# Reviewing a minibinder against ferrous iron transport protein A

A phenylalanine in a loop marks this site on ferrous iron transport protein A. The site also includes a largely nonpolar helix, neighbouring loops and strands, and two acidic side chains. A 94-residue minibinder meets it with its third and fourth helices.

Target: MPDRNNHMTLAELRNGMRADITAMNASDPGIIRLMTLGLVEGVAVEFRNAAIGGDPIEVSVFGASVSVRLDQARQIEVSPLEP

Starting binder: PFKVYNKLKNFAEKGAKSPDDILEFLRENIDDLVEEIKEVDEKEKLKEFMAVFVALLKQFFGLAIKDKDYEKYTKEFLKYWRKFKEAYKEKANQ

Structure prediction before any mutation:
Amino acid sequence: MPDRNNHMTLAELRNGMRADITAMNASDPGIIRLMTLGLVEGVAVEFRNAAIGGDPIEVSVFGASVSVRLDQARQIEVSPLEP
Amino acid sequence: PFKVYNKLKNFAEKGAKSPDDILEFLRENIDDLVEEIKEVDEKEKLKEFMAVFVALLKQFFGLAIKDKDYEKYTKEFLKYWRKFKEAYKEKANQ
Repeated sequence: MPDRNNHMTLAELRNGMRADITAMNASDPGIIRLMTLGLVEGVAVEFRNAAIGGDPIEVSVFGASVSVRLDQARQIEVSPLEP
Repeated sequence: PFKVYNKLKNFAEKGAKSPDDILEFLRENIDDLVEEIKEVDEKEKLKEFMAVFVALLKQFFGLAIKDKDYEKYTKEFLKYWRKFKEAYKEKANQ
């Protein structure tokens, strides 16, 4: 469950939402791999869709689609962007 | 004309051999690059600055993930990324 009072994670993005990445666990190799695809602190992402069952999710970063497993998405803190 | 941006573009096109090469380049050039962003007057040119920096960013993390010092490299690179991103956002909002 996301913690709405303190932090929102990438796992809580839904259709039409955009957000900035505010923190990531740089010690987790799975998270580092996402950084090689452009998912790093300060980057804007947009939700595109989710696979059947909701995992993984697909987000847009720098105009390209990236699939992110929910267990990784929960490790990526985000701040929602206004439309 | 955007001398530091052109150095960045050429550096990114050549392809760095190590994370240290990228960090050294940014350490020497990031402040001047930020100043050049303030002088950009066309949206397309501003987008070019971001596209080139993102290319370098992807190269960096691709190299860093293979290196034993990746956590240290990542922390320093994100410092330069934040400087660039803040300047870019400020200019984009004008």

All structures and binding effects here come from a computer model, not from experiment. Each step mutates the incumbent, the best design so far, and is judged against it. Mutated residues belong to the binder, and the partners they touch belong to the target.

## 1. Positions 50, 57, 62 and 71

Lysine goes in place of Met50, isoleucine of Leu57, tyrosine of Gly62 and aspartate of Glu71. The old residues, respectively, lie against the target's Phe62, contact Val40, graze Thr36 and hydrogen-bond to Ser27. Predicted binding is reduced, and the model cannot place the binder reliably. A charge beside Phe62 or a bulky ring near Thr36 could be responsible.

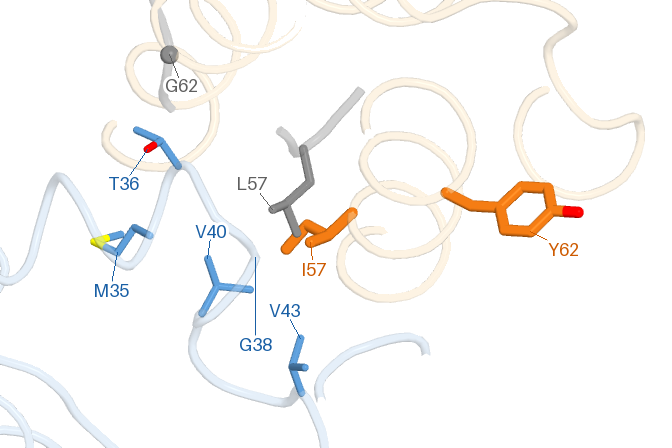
Isoleucine in place of Leu57 and tyrosine in place of Gly62 near target Met35, Thr36 and Val40, with old side chains gray, new ones orange and target residues blue. Each close-up shows one of several predicted models, with close polar atoms joined by dashes; some don't hold up in repeat predictions, and the text doesn't count them.

## 2. Positions 6, 62, 65 and 85

This step puts aspartate in place of Asn6, alanine of Gly62, leucine of Ile65 and methionine of Lys85. Asn6 has no steady partner and Gly62 grazes Thr36. Ile65 contacts Ile32, Arg33 and Thr36, while Lys85 hydrogen-bonds to the Gly42 backbone. Predicted binding is greatly improved, and this becomes the incumbent.

Leu65 trades Thr36 for Pro29, Ala62 still only brushes Thr36, and Met85 gives up the hydrogen bond. Binder Lys58 now reaches Thr36, Tyr70 reaches Pro29 and Thr74 reaches Ile32, though Phe61 loses Val40. Leucine and alanine both favor helices and may seat the binder better, but no mutation can be credited alone.

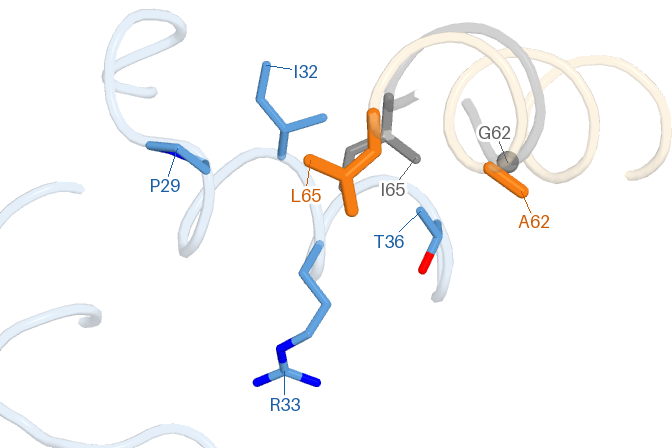
Leucine in place of Ile65 and alanine in place of Gly62, with target Pro29, Ile32, Arg33 and Thr36.

## 3. Positions 58 and 71

Arginine goes in place of Lys58, which rests on Thr36, and serine in place of Glu71, which hydrogen-bonds to Ser27. The variant is far less likely to bind, by the model, and its placement is uncertain. Serine may be too short to reach Ser27, or arginine's broad tip may fit poorly.

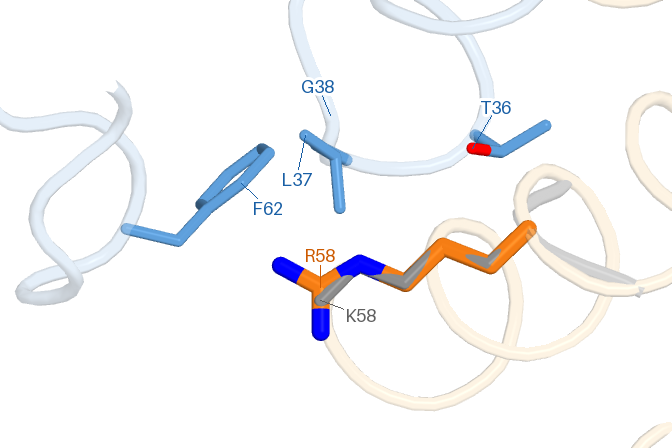
Arginine in place of Lys58, with target Thr36, Leu37, Gly38 and Phe62.

## 4. Positions 50 and 57

Leucine comes in place of Met50, a partner of the target's Phe62, and alanine in place of Leu57, a partner of Val40. The pair is predicted to strengthen binding and joins the incumbent.

Leu50 keeps its contact, while Ala57 has no steady one. Binder Phe61 regains Val40, Lys75 meets Ala26 and Lys89 settles against Gly42, although Tyr70 loses a hydrogen bond to the Ser27 backbone. The smaller alanine may make room for Phe61, or leucine may hold Phe62 more steadily than flexible methionine.

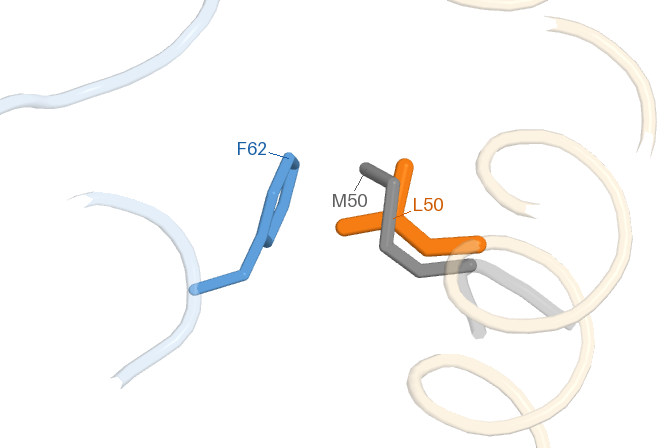
Leucine in place of Met50, with target Phe62.

## 5. Positions 58, 65, 70 and 82

The mutations are arginine in place of Lys58, isoleucine of Leu65, asparagine of Tyr70 and methionine of Arg82. The first three old residues cover the target helix between Pro29 and Leu37, and Arg82 forms a salt bridge with Glu41. The predicted effect is strongly negative, with no dependable docking. Losing both an aromatic contact and a charge pair is a plausible cause.

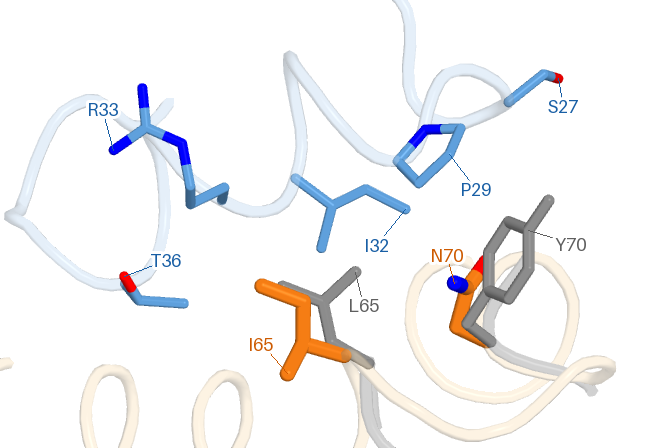
Isoleucine in place of Leu65 and asparagine in place of Tyr70, overlaid on the earlier pose near target Pro29, Ile32 and Arg33.

## 6. Positions 75 and 89

Glutamine stands in place of Lys75, which touches Ala26, and alanine in place of Lys89, which pairs with Asp20 and hydrogen-bonds to the Gly42 backbone. Predicted binding falls sharply, and no clear arrangement emerges. Alanine can make neither polar interaction, which may explain the drop, though glutamine could contribute.

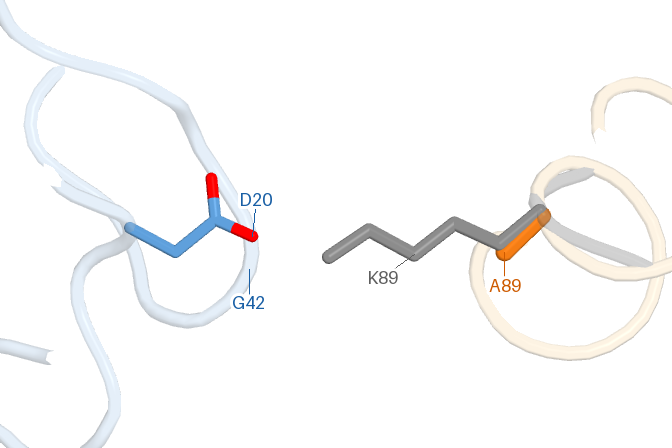
Alanine in place of Lys89, overlaid on the earlier pose with target Asp20 and Gly42.

## 7. Positions 54, 71, 78 and 89

Lysine goes in place of both Val54 and Glu71, alanine in place of Leu78 and glutamate in place of Lys89. Val54 contacts the target's Phe62, Glu71 bonds to Ser27, Leu78 skims Ala26, Val40 and Glu41, and Lys89 pairs with Asp20. The set is predicted to impair binding severely, leaving the complex poorly defined. Repulsion between Glu89 and the target's Asp20 is one likely cost.

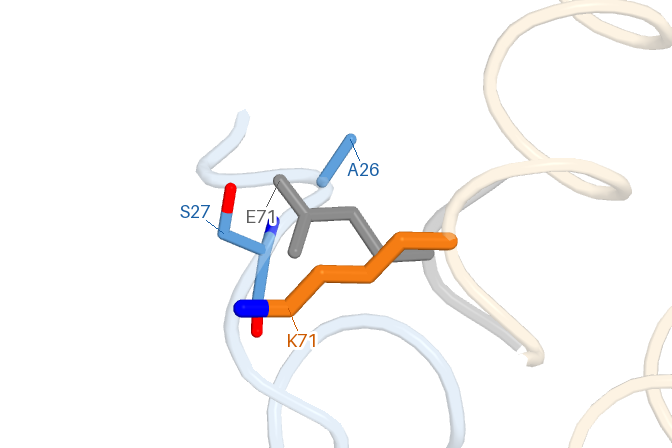
Lysine in place of Glu71, overlaid on the earlier pose with target Ala26 and Ser27.

## 8. Positions 41 and 54

This step tries lysine in place of Asp41, a loop residue without a steady partner, and alanine in place of Val54, beside the target's Phe62. Predicted binding is essentially unchanged, so the incumbent stays. Lys41 remains out of contact, and Ala54 still reaches the ring, suggesting that a methyl group suffices there.

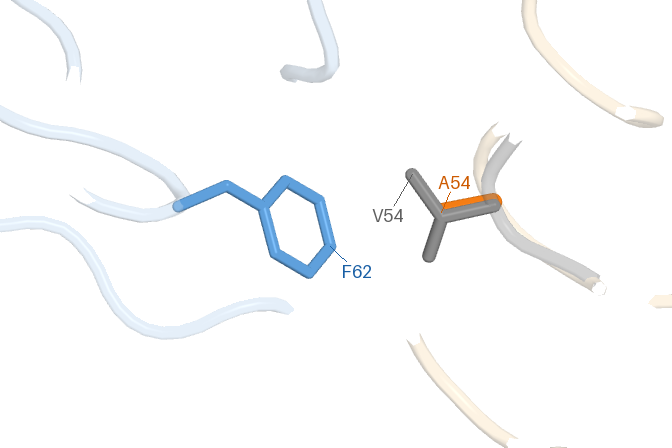
Alanine in place of Val54, with target Phe62.

## 9. Positions 74 and 89

Alanine goes in place of Thr74, which contacts Ala26, Ile32 and Met35, and arginine in place of Lys89, the partner of Asp20 and Gly42. By the model, this design is much less likely to bind. Arg89 preserves lysine's interactions, but Ala74 keeps only Ile32, and binder Lys75 leaves Ala26. The contacts point toward lost packing around position 74, without clearing arginine.

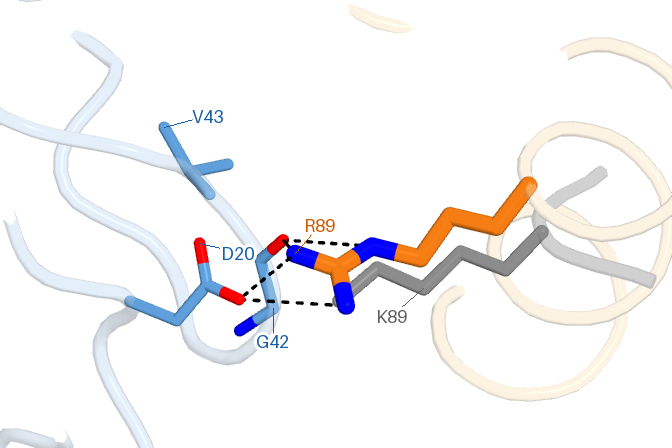
Arginine in place of Lys89, with target Asp20, Gly42 and Val43.

## 10. Positions 58 and 65

Glutamate comes in place of Lys58, which lies along Thr36 and Leu37, and phenylalanine in place of Leu65, which meets Pro29, Ile32 and Arg33. These mutations are predicted to weaken binding greatly, and the docking is uncertain. The ring may crowd the target helix, while glutamate offers less hydrocarbon for packing than lysine.

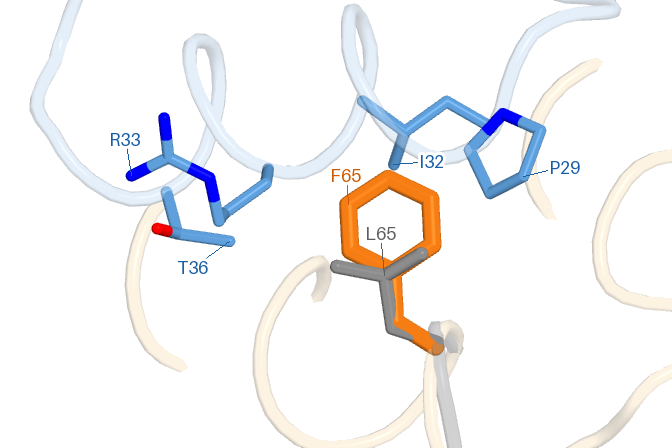
Phenylalanine in place of Leu65, overlaid on the earlier pose with target Pro29, Ile32, Arg33 and Thr36.

## 11. Positions 65 and 70

Here tryptophan is in place of Leu65 and serine in place of Tyr70. Both old residues contact Pro29 and Ile32, and Leu65 also meets Arg33. Predicted binding is much reduced. Neither newcomer reaches Pro29, and Ser70 only grazes Ile32. Binder Phe61 also loses Ile32, and Lys75 loses Ala26. Extra bulk at one position apparently cannot replace the ring removed from the other.

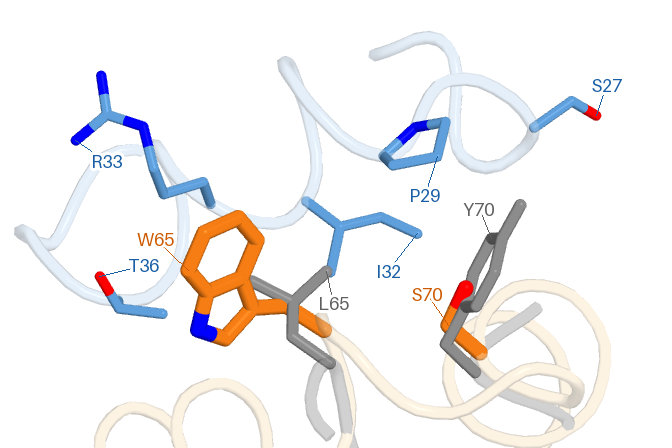
Tryptophan in place of Leu65 and serine in place of Tyr70, near target Pro29, Ile32 and Arg33.

## 12. Positions 54 and 55

Methionine goes in place of Val54, next to the target's Phe62, and serine in place of Ala55, which has no lasting contact. The predicted effect is about neutral, and the incumbent stands. Met54 adds Gly38 and Val40, binder Met85 settles on Gly42, and Ser55 finds no partner. As in step 8, position 54 seems tolerant of nonpolar side chains of different sizes, and added contacts need not bring a gain.

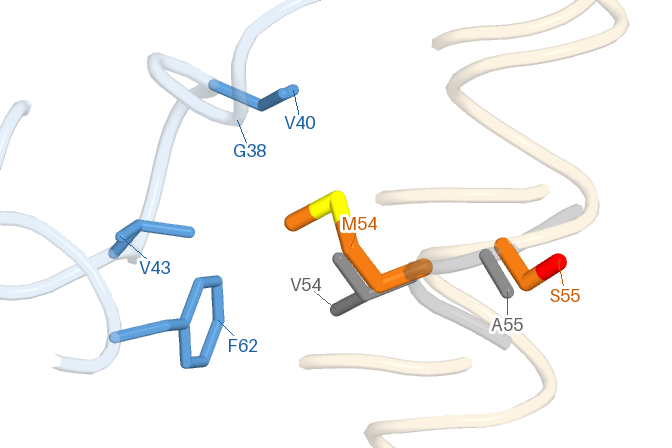
Methionine in place of Val54 and serine in place of Ala55, with target Gly38, Val40, Val43 and Phe62.

## 13. Positions 65, 78, 82 and 89

The variant has isoleucine in place of Leu65, valine of Leu78, tyrosine of Arg82 and glutamate of Lys89. Leu65 sits on the target helix, Leu78 makes only glancing contacts, and Arg82 and Lys89 pair with Glu41 and Asp20. Binding is predicted to be far weaker, with no trustworthy placement. Removing the positive partners of both target acids is a likely reason.

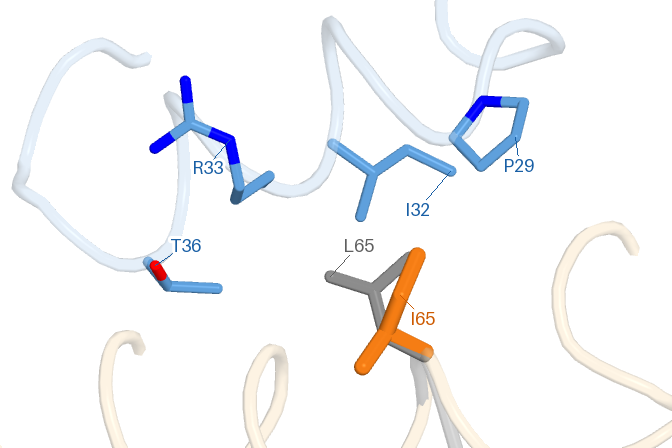
Isoleucine in place of Leu65, overlaid on the earlier pose with target Pro29, Ile32, Arg33 and Thr36.

## 14. Positions 61, 62, 70 and 71

Leucine goes in place of Phe61, glutamate of Ala62, arginine of Tyr70 and lysine of Glu71. Phe61 spans Ile32, Met35, Thr36 and Val40, Ala62 brushes Thr36, Tyr70 covers Pro29 and Ile32, and Glu71 bonds to Ser27. The predicted effect is heavily negative, and the model settles on no clear complex. Two rings leave a nonpolar patch while new charges arrive, probably a poor exchange.

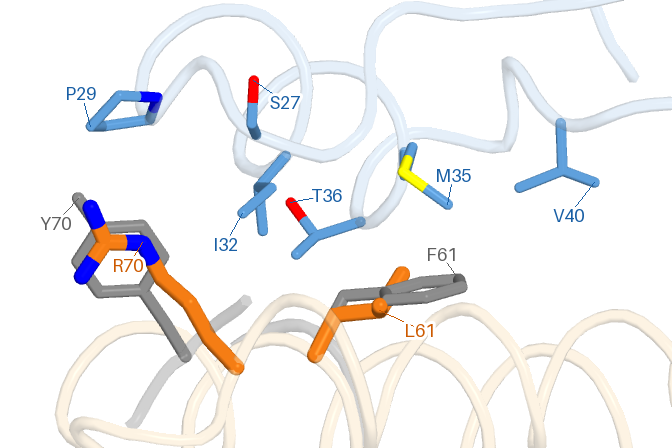
Leucine in place of Phe61 and arginine in place of Tyr70, near target Pro29, Ile32, Met35, Thr36 and Val40.

## 15. Positions 74 and 81

Isoleucine stands in place of Thr74, the partner of Ala26, Ile32 and Met35. Asparagine stands in place of Trp81, which covers Val40 and Val43 and hydrogen-bonds to the Glu41 backbone. The pair is predicted to impair binding greatly.

Asn81 keeps the hydrogen bond but loses both valines, Ile74 retains only Ile32, and binder Lys75 leaves Ala26. New contacts with Ser27, Gly38 and Gly42 do not compensate. Tryptophan's broad surface and threonine's fit may both matter.

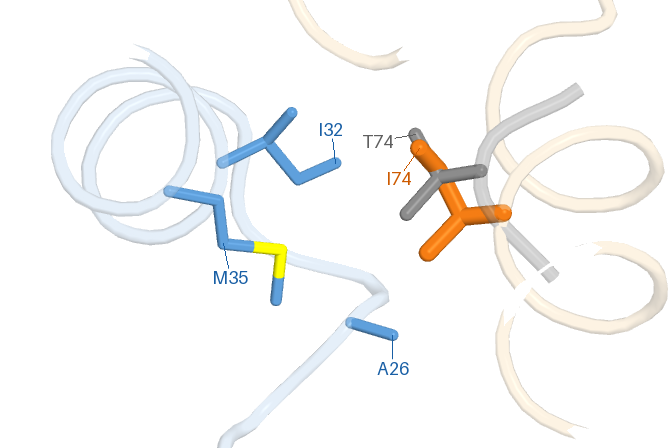
Isoleucine in place of Thr74, with target Ala26, Ile32 and Met35.

## 16. Positions 58, 61, 65 and 71

This step puts glutamate in place of Lys58, tryptophan of Phe61, valine of Leu65 and arginine of Glu71. The first three old residues line the target helix, and Glu71 bonds to Ser27. The result is far less likely to bind, by the model, which cannot dock it with confidence. Reshaping so much of the contact surface may spoil the fit, but the causes cannot be separated.

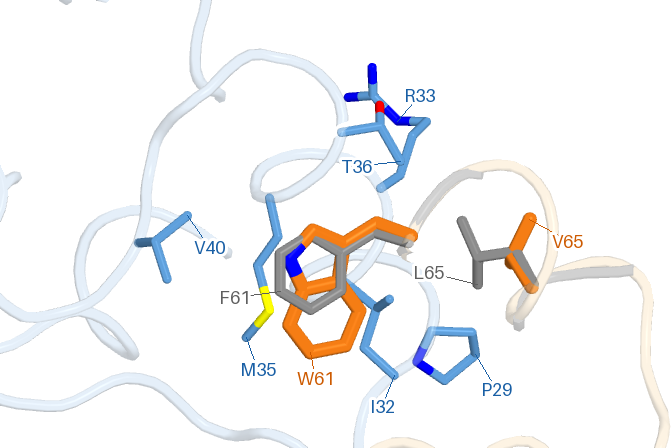
Tryptophan in place of Phe61 and valine in place of Leu65, overlaid on the earlier pose near target Pro29, Ile32, Met35 and Thr36.

## 17. Positions 65, 70, 71 and 78

Tyrosine goes in place of Leu65, phenylalanine of Tyr70, aspartate of Glu71 and glutamate of Leu78. Leu65 and Tyr70 share Pro29 and Ile32, Glu71 bonds to Ser27, and Leu78 skims Ala26, Val40 and Glu41. Predicted binding drops steeply, and the binder's position is unresolved. Tyr65 may be too bulky, Asp71 too short, or Glu78 too near the target's Glu41.

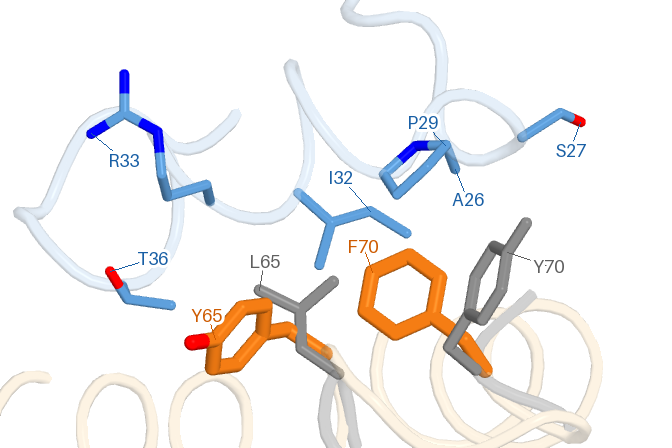
Tyrosine in place of Leu65 and phenylalanine in place of Tyr70, overlaid on the earlier pose near target Pro29, Ile32 and Arg33.

## The resulting design

The best design is the incumbent from step 4, which carries Asp6, Ala62, Leu65 and Met85 from step 2, plus Leu50 and Ala57. Its interface is confidently modelled, and its predicted binding is far better than the starting binder's.

Final binder: PFKVYDKLKNFAEKGAKSPDDILEFLRENIDDLVEEIKEVDEKEKLKEFLAVFVALAKQFFALALKDKDYEKYTKEFLKYWRKFMEAYKEKANQ

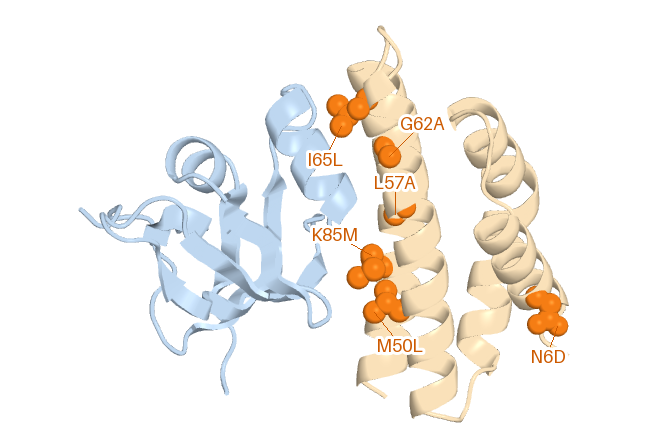
The final complex, with the target pale blue, the binder pale orange and side chains that differ from the start as orange spheres.

## What the target wants

The predictions favor close nonpolar packing on the target helix around Ile32, supplied by the binder's Phe61, Leu65, Tyr70 and Thr74, with the hydrocarbon stem of Lys58 along Thr36 and Leu37. They also favor the large ring of Trp81 over the target's Val40 and Val43. The target's Phe62 suits nonpolar partners: leucine at binder position 50, and alanine, valine or methionine at 54. Alanine serves at binder positions 57 and 62.

On the polar side, the favored binder offers Glu71 to Ser27, Arg82 to Glu41, and Lys89 to Asp20 and the Gly42 backbone. Its Lys75 rests on Ala26, a contact lost in several designs predicted to bind worse.

The predictions argue against aromatic or β-branched residues at binder position 65, removing the rings at 61, 70 or 81, and replacing Lys58, Glu71 or Thr74. They also disfavor charges beside the target's Phe62 and acids facing its Asp20 or Glu41. Because every step combines mutations, these preferences for single positions remain inferences.